# Mutating an antibody against the vanillate O-demethylase ferredoxin subunit

The target, the vanillate O-demethylase ferredoxin subunit from Actinomycetes: MTEHAPASFEIELRRTGVVRVVPADRTALEIVRQELPHAEFNCLQGECGACVATVLDGIPDHRDTVLSQRARDAGKRVILCVSRSLTPRLAVDL

The starting antibody Fv: VH: QITLKESGPTLVKPTQTLTLTCTFSGFSLSTRFISVSWIRQPPGKALEWLALISSLDRKVNNPSLKSRLTVTKDTSKNQVVLTMTNMDPVDTATYYCARSGNGEGFGYWGQGTLVTVSS VL: DIQMTQSPSSLSTSVGDRVTITCRASQGILDFLAWYQQKPGKAPKLLIYEASSLASGVASRFSGSGSGTDFTFTISSLQPEDVATYFCQQRLSSPSTFGQGTKLEIK

The two are predicted to dock like this:
Amino acid sequence: MTEHAPASFEIELRRTGVVRVVPADRTALEIVRQELPHAEFNCLQGECGACVATVLDGIPDHRDTVLSQRARDAGKRVILCVSRSLTPRLAVDL
Amino acid sequence: QITLKESGPTLVKPTQTLTLTCTFSGFSLSTRFISVSWIRQPPGKALEWLALISSLDRKVNNPSLKSRLTVTKDTSKNQVVLTMTNMDPVDTATYYCARSGNGEGFGYWGQGTLVTVSS
Amino acid sequence: DIQMTQSPSSLSTSVGDRVTITCRASQGILDFLAWYQQKPGKAPKLLIYEASSLASGVASRFSGSGSGTDFTFTISSLQPEDVATYFCQQRLSSPSTFGQGTKLEIK
């Protein structure tokens, strides 16, 4: 897996019905919480599962240590506090 | 072959500071998606997770012990160090370091070291 | 903190029997649940992760199921070497927490 420098991407909150930009200097979780103040989090270090979201479309750029390799390869989950997107847009079930 | 081993004092007095070193081989903390945790087990009781440090230098402490715990690493020596202040007899336990990788739980453990806190 | 409660606390059964141990979380943890085996004087050994995934090198008689708050660990046919204490662990929320254990013995 080739590591990438952070870049901006769009996050689509599919159930909320909005699309927002995640700037290179912000986490996806920070942007999600602007729309959904009750979004779950805990450690904020990518070392627990509290900020996990289901991925509906797009390919995550995984930067956590909590998901299994199989789960990371499947691309159906993302840890919002640290992970980003390899595609221009990442759609999550939020 | 992945191994971890805990080293440090086996007897400390109340109020003293405990320093334990985890020395490991077969992996480096520069490897993606891994972390090393400290976990303790009082005799006959459940495991208690204490703290971790990851390959990205991320650190998480158990909130119930947060002010007492410091975790650091020395990647060049393949070591992780736990410091725990103000030891009390209730802190008597076997202390383990363990590696989690690829988010698959703690697949690799040291043998553990019993630390007794007594006058 | 999320509390993990195991049942039963101890179990005595015969070689070849099916063993079932349950673990309940005080709140939902999705499938962020692992099972460990621990023999006296030894470190725990990881058996199951993600509630149902078998860890590398672990015998196929071990399995796990469940999601949310209720989880089950099963040994399909108990072997003599399976005498140990078994623990669940949640990894959804920090601090990660462990069940109190189930001591398994052979009659």
């Amino acid at each position: 897996m080739t590591e990438h420098a952070p870049a901006s991407f769009e996050i689509e909150l599919r159930r909320t019905g909005v699309v927002r930009v995640v700037p290179a200097d912000r986490t996806a979780l920070e942007i999600v919480r602007q729309e959904l103040p009750h979004a779950e989090f805990n450690c904020l270090q990518g070392e627990c599962g509290a900020c996990v979201a289901t991925v509906l479309d797009g390919i995550p750029d995984h930067r956590d240590t909590v998901l299994s390799q199989r789960a990371r390869d499947a691309g159906k989950r993302v840890i919002l506090c640290v992970s980003r997107s390899l595609t221009p847009r990442l759609a999550v079930d939020l | 072959q992945i191994t971890l081993k805990e080293s440090g004092p086996t007897l400390v007095k109340p109020t003293q500071t405990l320093t334990l070193t985890c020395t490991f081989s077969g992996f480096s903390l520069s490897t993606r998606f891994i972390s090393v945790s400290w976990i303790r087990q009082p005799p006959g009781k459940a495991l208690e997770w204490l703290a971790l440090i990851s390959s990205l230098d991320r650190k998480v402490n158990n909130p119930s012990l947060k002010s007492r715990l410091t975790v650091t690493k020395d990647t060049s020596k393949n070591q992780v160090v736990l410091t725990m202040t103000n030891m009390d007899p209730v802190d008597t336990a076997t202390y383990y370091c363990a590696r989690s990788g690829n988010g698959e739980g703690f697949g690799y453990w040291g043998q553990g070291t019993l630390v007794t806190v007594s006058s | 903190d999320i509390q993990m409660t195991q049942s039963p606390s101890s179990l005595s059964t015969s070689v070849g029997d099916r063993v079932t141990i349950t673990c309940r979380a005080s709140q939902g943890i999705l499938d962020f649940l692992a099972w460990y085996q621990q023999k006296p004087g030894k470190a725990p050994k990881l058996l199951i992760y993600e509630a149902s995934s078998l860890a590398s090198g672990v015998a196929s008689r071990f399995s796990g199921s469940g999601s949310g708050t209720d989880f089950t660990f099963t040994i399909s046919s108990l072997q003599p070497e399976d005498v140990a204490t078994y623990f669940c662990q949640q990894r959804l929320s920090s601090p990660s927490t462990f069940g109190q254990g189930t001591k398994l013995e052979i009659k």

The site consists mostly of target loops, within E40 to A50 and D61 to S68, followed by a helical stretch from Q69 to R72. It offers exposed backbone, acids such as E47 and D61, and bases such as R72 and R77. Numbering is sequential along each chain, and antibody residues are marked heavy or light. All structures and binding effects here, however plausible, are computed rather than measured.

## Heavy R58F/N102A

What happens with phenylalanine in CDR-H2 and alanine in CDR-H3?

Result: Predicted affinity is lower than for the starting design. Heavy R58 originally hydrogen-bonds to the backbone of target Q45 and R63, and heavy N102 to target R72. Neither new side chain can make such bonds, a possible cause, but the mutant cannot be placed reliably.

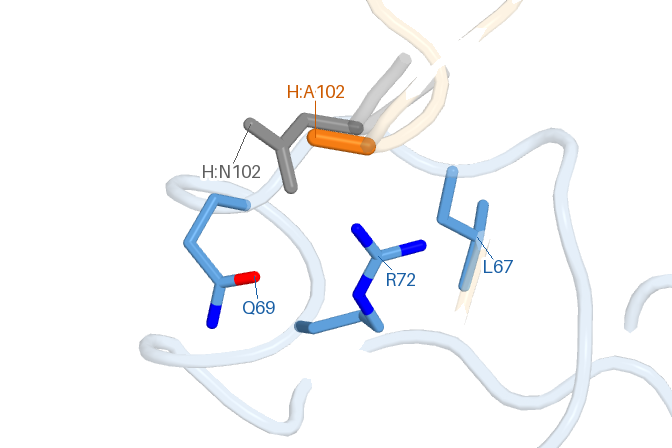
Heavy N102A, with the old side chain gray, the new one orange, and target L67, Q69 and R72 blue. Here and below, any dashes link polar atoms that lie close in one sampled model; the description keeps to bonds found in a majority of the models.

## Heavy R58T / light D31Q

What if charged residues in CDR-H2 and CDR-L1 become neutral and polar?

Result: The mutant is strongly disfavored by the calculation. Its pose is uncertain, but threonine probably lacks the reach of heavy R58, and glutamine cannot reproduce the salt bridge between light D31 and target R77.

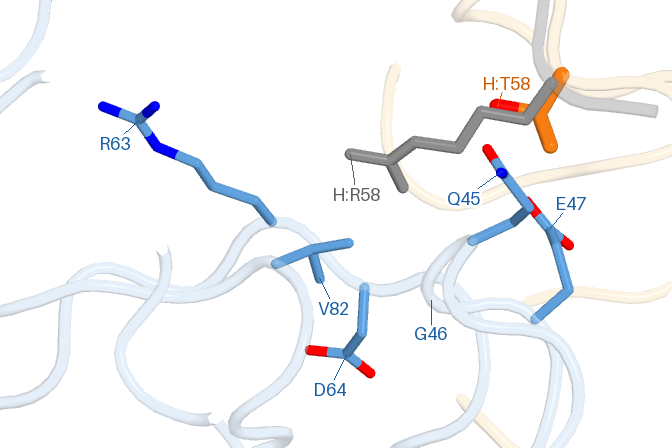
Heavy R58T with target Q45, R63 and V82.

## Heavy V60E / light R91Y

How do glutamate in CDR-H2 and tyrosine in CDR-L3 fare?

Result: Predicted affinity is lower. In the running best, heavy V60 rests against target C43, Q45 and E47, while light R91 bonds backbone to backbone with target G49. The new acid may repel target E47, though no dependable pose confirms this.

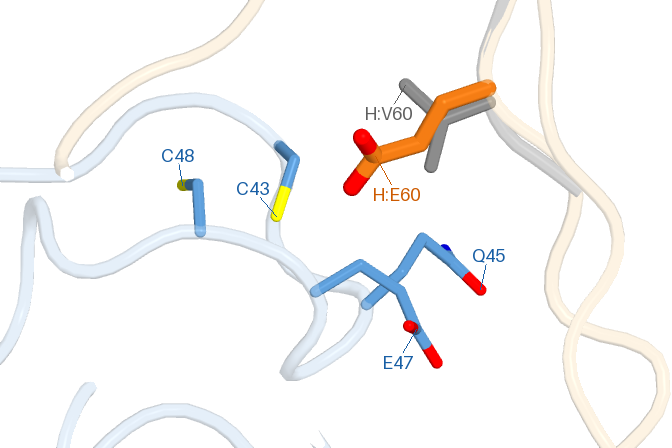
Heavy V60E, laid onto the earlier pose, with target C43, Q45 and E47.

## Heavy F33Y / light L92F

What comes of adding a hydroxyl in CDR-H1 and a ring in CDR-L3?

Result: The calculation favors this mutant, which becomes the running best. Heavy Y33 still lies against target H62 and R72 and adds a hydrogen bond to the H62 backbone. Light F92 keeps the backbone bonds to target G49 and A50 and also reaches E40. Either mutation may help, since each extends existing contacts.

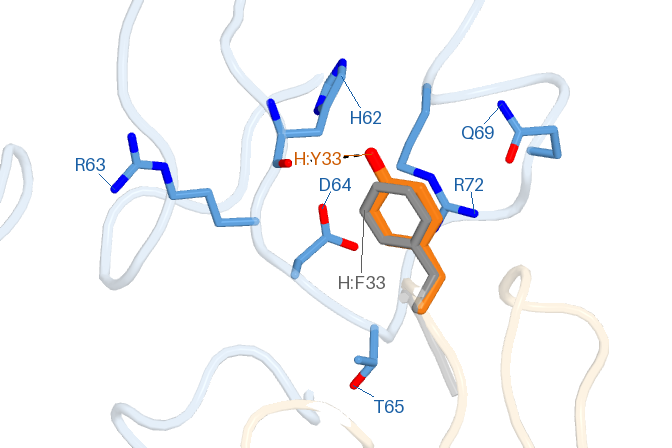
Heavy F33Y with target H62 and R72.

## Light F32Q/F92I

What if rings in CDR-L1 and CDR-L3 give way to glutamine and isoleucine?

Result: Predicted affinity is much lower. In the running best, light F32 covers a nonpolar patch of target G49, V52, V66 and L67, and light F92 meets target E40, G49 and A50. Polar glutamine probably suits that patch poorly, but the mutant has no trustworthy pose.

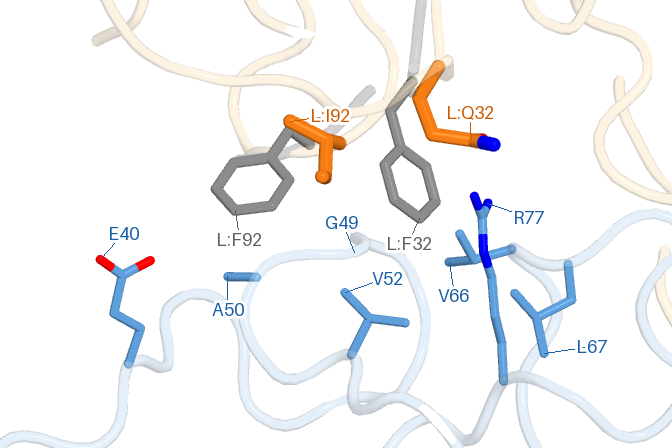
Light F32Q/F92I with target E40, G49, A50, V52, V66 and L67.

## Heavy Y33D/R58H

How do aspartate in CDR-H1 and histidine in CDR-H2 compare with the running best?

Result: They are strongly disfavored by the calculation. Heavy D33 forms a salt bridge with target R72 but leaves H62. Heavy H58 holds target Q45 but loses R63 and V82. The new charge pair apparently cannot repay these losses.

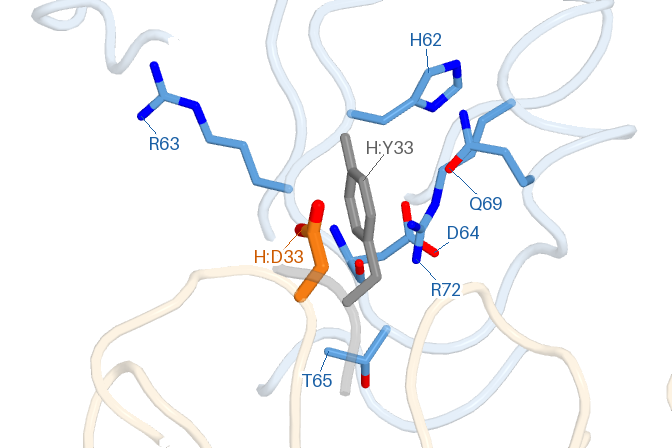
Heavy Y33D with target H62 and R72.

## Heavy S55D/V60S

What do aspartate and serine do in CDR-H2?

Result: Predicted affinity is higher, and both mutations carry forward. Heavy S60 gives up valine's contact with target Q45 but hydrogen-bonds to E47, a plausible benefit of putting a hydroxyl beside an acid. Heavy D55 only grazes target T65, where serine had no lasting contact. Elsewhere, light R91 gains a bond to the target T65 backbone, while heavy Y33 and R58 lose theirs to target H62 and Q45, respectively.

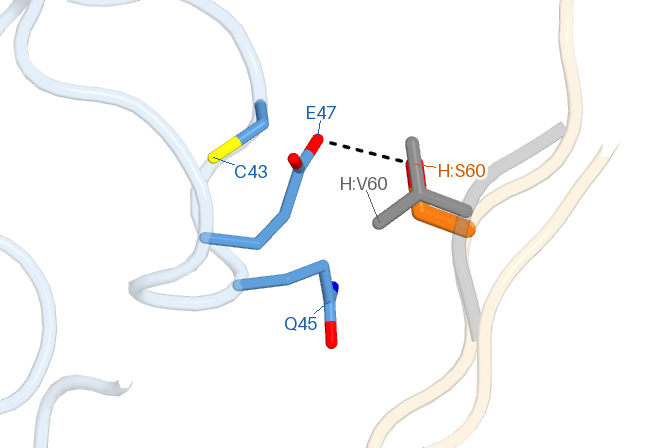
Heavy V60S with target C43, Q45 and E47.

## Heavy Y33F / light S94P

What if phenylalanine returns to CDR-H1 while proline enters CDR-L3?

Result: The calculation disfavors the pair. Heavy F33 keeps the ring's contacts. Light P94 touches target N42, C43 and C48 but loses serine's hydrogen bonds to N42 and E47. Proline has neither a backbone NH nor a hydroxyl, which may explain the cost. Light Y49 and F92 also slip from target S68 and E40.

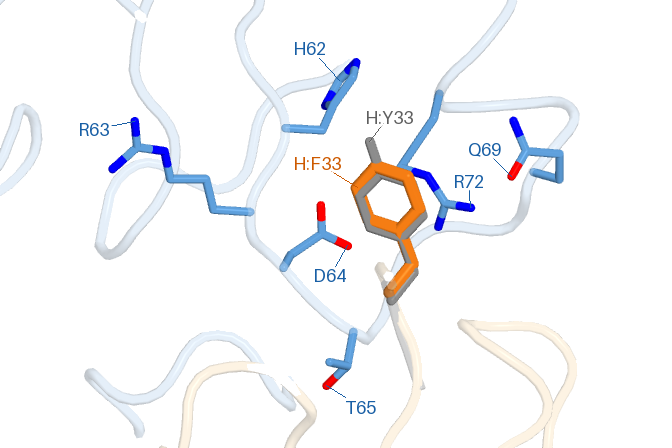
Heavy Y33F with target H62, T65 and R72.

## Heavy R32S/Y33F

How does the same reversion fare with serine next door in CDR-H1?

Result: Predicted affinity is lower. Heavy R32 has a salt bridge to target D61 and a bond to the H62 backbone, and serine's failure to replace them is a likely cause. Heavy F33 keeps its contacts, though heavy N102 no longer nestles against target Q69, nor light F92 against target E40.

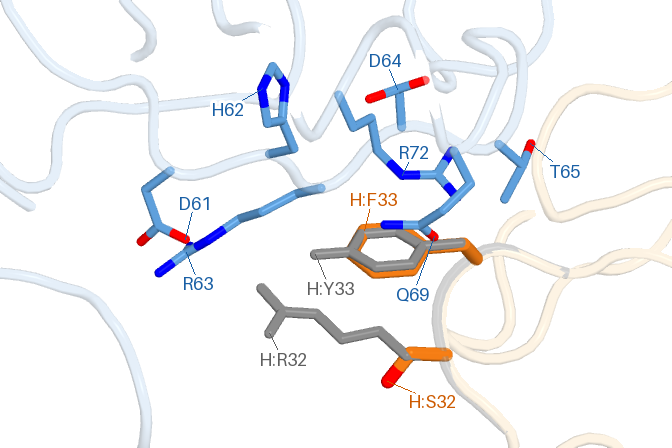
Heavy R32S/Y33F with target D61, H62 and R72.

## Heavy S35P / light F92Y

What follows from proline in CDR-H1 and tyrosine in CDR-L3?

Result: The mutant is disfavored by the calculation. Heavy P35 meets target T65 more fully than serine, light Y92 hydrogen-bonds to target E40 instead of resting on it, and heavy R58 regains its bond to target Q45. These gains do not explain the outcome. Proline may strain the loop, and heavy R32 now approaches the like charge of target R63.

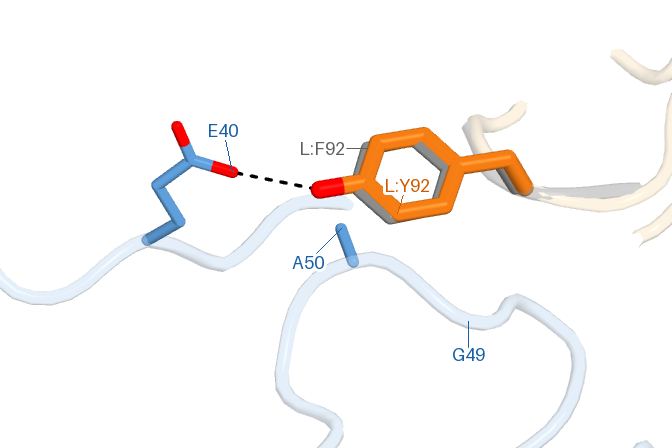
Light F92Y with target E40, G49 and A50.

## Heavy S54D/S100N

What if serines in CDR-H2 and CDR-H3 become aspartate and asparagine?

Result: Predicted affinity is higher, making this the running best. Both serines only skim target T65. Heavy N100 now hydrogen-bonds to its backbone, plausibly thanks to the amide's longer reach, while heavy D54 merely brushes target Q45 and T65. Heavy Y33 and R58 recover their bonds to target H62 and Q45, although contact with target V82 goes. Neither mutation can be credited alone.

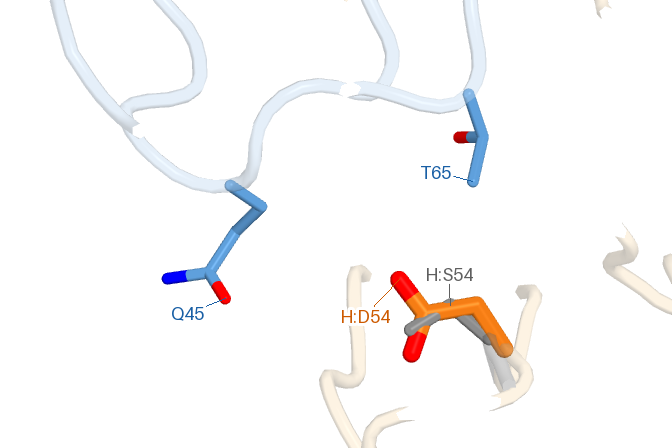
Heavy S54D with target Q45 and T65.

## Heavy R58N/N102S

How do shorter polar side chains do in CDR-H2 and CDR-H3?

Result: The calculation strongly disfavors them. Heavy N58 touches target Q45 but loses the bonds to the Q45 and R63 backbone. Heavy S102 bonds to target R72 through its own backbone and loses Q69. Polarity without reach seems insufficient.

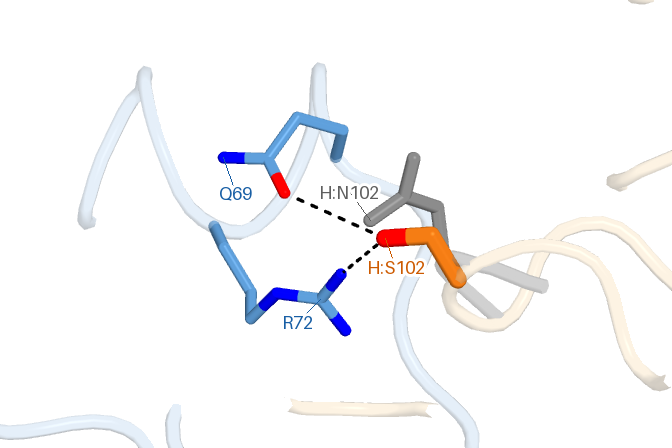
Heavy N102S with target Q69 and R72.

## Heavy Y33F/S60V

What happens when these CDR-H1 and CDR-H2 positions revert to their starting residues?

Result: Predicted affinity is about the same, and the running best stays. The hydroxyl bonds to target H62 and E47 vanish, as does the salt bridge from heavy R32 to target D61. Heavy F33 still lies against target H62 and R72, and heavy V60 against target Q45 and E47, suggesting that close fit can make up for those polar contacts.

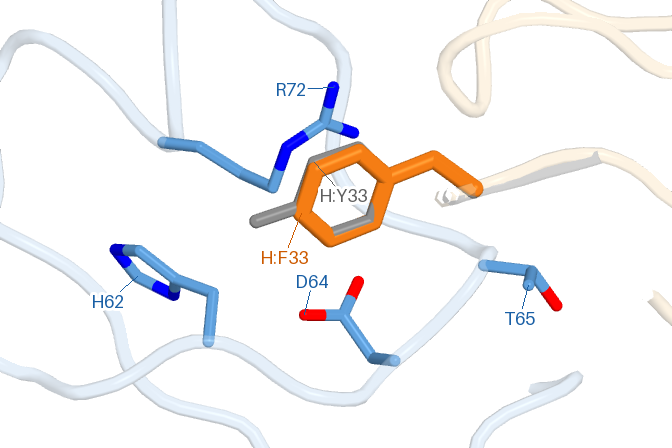
Heavy Y33F with target H62, D64, T65 and R72.

## Heavy I34V / light F32Y

What do conservative swaps in CDR-H1 and CDR-L1 bring?

Result: Predicted affinity is lower. Heavy residue 34 hardly meets target T65 either way. Light Y32 keeps target G49, V66 and L67 but loses V52, perhaps because a hydroxyl fits this nonpolar patch poorly. Light F92 also leaves target E40, while light S53 gains a bond to target R70.

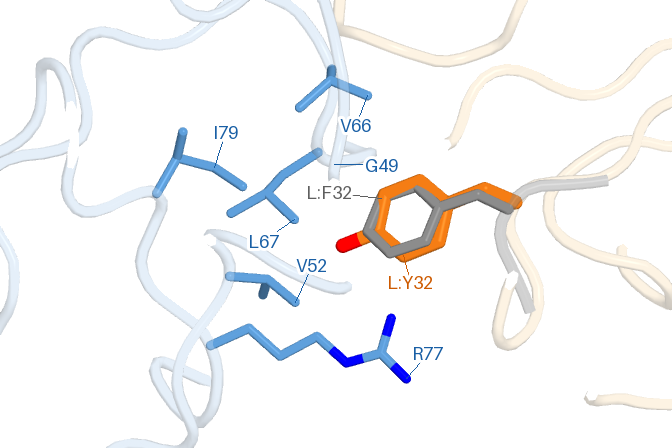
Light F32Y with target G49, V52, V66 and L67.

## Heavy N102V / light D31T

How are beta-branched residues received in CDR-H3 and CDR-L1?

Result: They are heavily disfavored by the calculation. Heavy V102 loses target Q69 and R72 and only grazes S68. Light T31 reduces the salt bridge with target R77 to a hydrogen bond, and heavy Y33 loses its bond to target H62. Both the amide and the charge may matter.

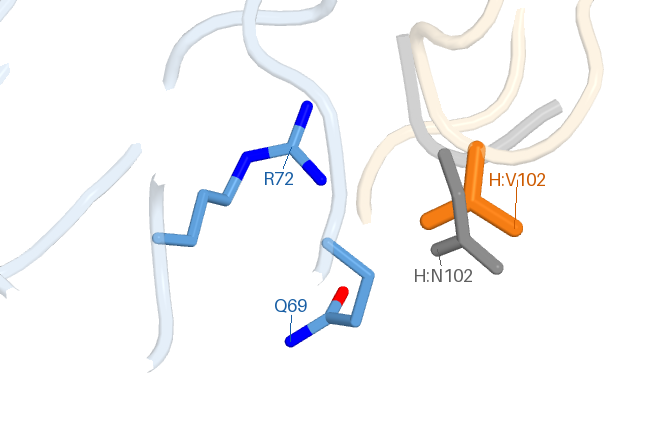
Heavy N102V with target Q69 and R72.

## Heavy S60V / light F92L

What if valine returns to CDR-H2 and leucine to CDR-L3?

Result: Predicted affinity is lower. Heavy V60 trades target E47 for Q45, light L92 keeps target G49 and A50 but misses E40, and light R91 loses its bond to target T65. Since heavy S60V is tolerated alongside Y33F, the missing light-chain ring is the likelier cause, though it is not tested alone.

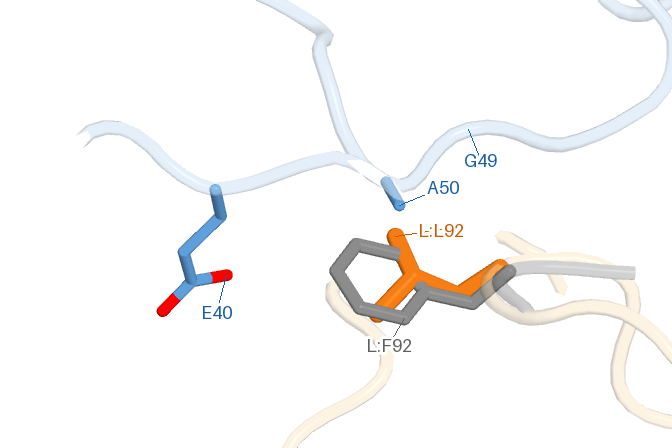
Light F92L with target E40, G49 and A50.

## Heavy L52S / light R91S

What is the effect of serine in both CDR-H2 and CDR-L3?

Result: The calculation strongly disfavors this mutant. Heavy S52 hydrogen-bonds to target E47, where leucine leaned against it. Light S91 keeps the backbone bond to target G49 but cannot reach T65. Heavy R58, S60 and N100 also lose some contacts, so the larger side chains may support their neighbors.

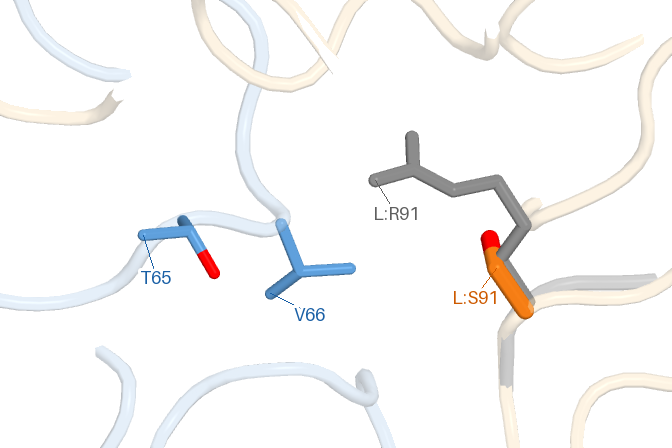
Light R91S with target T65 and V66.

## Heavy S60R / light D31G

How does arginine in CDR-H2 fare with glycine in CDR-L1?

Result: Predicted affinity is much lower. Heavy R60 replaces serine's hydrogen bond to target E47 with a salt bridge and touches C43 and Q45, while light G31 loses the bridge to target R77. New backbone bonds link heavy K59 to target Q45 and light L30 to target R77. Losing the aspartate may outweigh these gains, or the bulky arginine may carry its own cost.

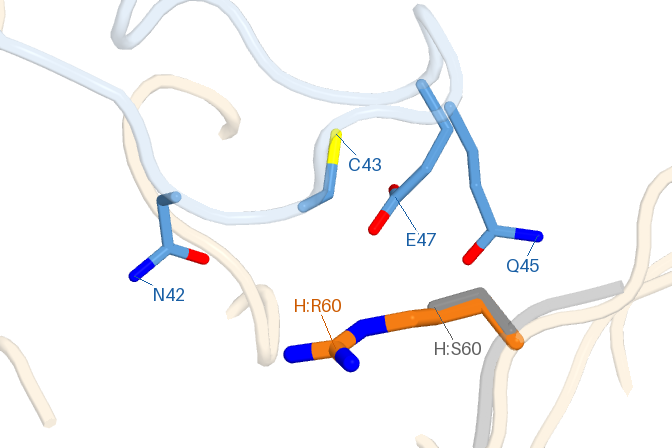
Heavy S60R with target C43, Q45 and E47.

## Heavy F33Y/S54D/S55D/V60S/S100N / light L92F

The best design overall carries these mutations: VH: QITLKESGPTLVKPTQTLTLTCTFSGFSLSTRYISVSWIRQPPGKALEWLALIDDLDRKSNNPSLKSRLTVTKDTSKNQVVLTMTNMDPVDTATYYCARNGNGEGFGYWGQGTLVTVSS VL: DIQMTQSPSSLSTSVGDRVTITCRASQGILDFLAWYQQKPGKAPKLLIYEASSLASGVASRFSGSGSGTDFTFTISSLQPEDVATYFCQQRFSSPSTFGQGTKLEIK

Its predicted affinity is much higher than that of the starting design, and its interface is modelled with confidence.

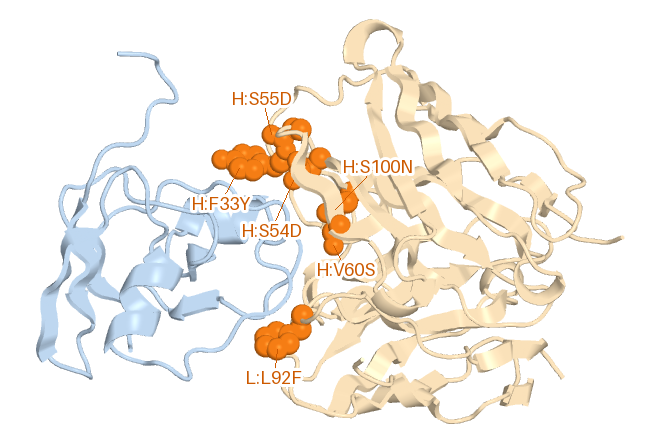
The final complex, with the target pale blue, the antibody pale orange and mutated side chains as orange spheres.

## What does this target want from a binder?

Because mutations come in pairs, individual roles are inferred. The predictions favor side chains that reach the target's exposed backbone and donate hydrogen bonds: arginine at heavy 32, heavy 58 and light 91, and asparagine at heavy 100. They also favor asparagine at heavy 102 beside target Q69 and R72, and an acid at light 31 facing target R77.

For close packing, they favor phenylalanine at light 32 and 92, either phenylalanine or tyrosine at heavy 33, and leucine at heavy 52. Near target E47, serine suits light 94 and a small residue suits heavy 60. The aspartates at heavy 54 and 55 belong to favored mutants but make little contact.

The predictions argue against shortening these arginines, putting polar groups at light 32, removing the charge at light 31, and placing proline at heavy 35 or light 94. Mutants that gain a salt bridge while giving up established contacts are strongly disfavored by the calculation.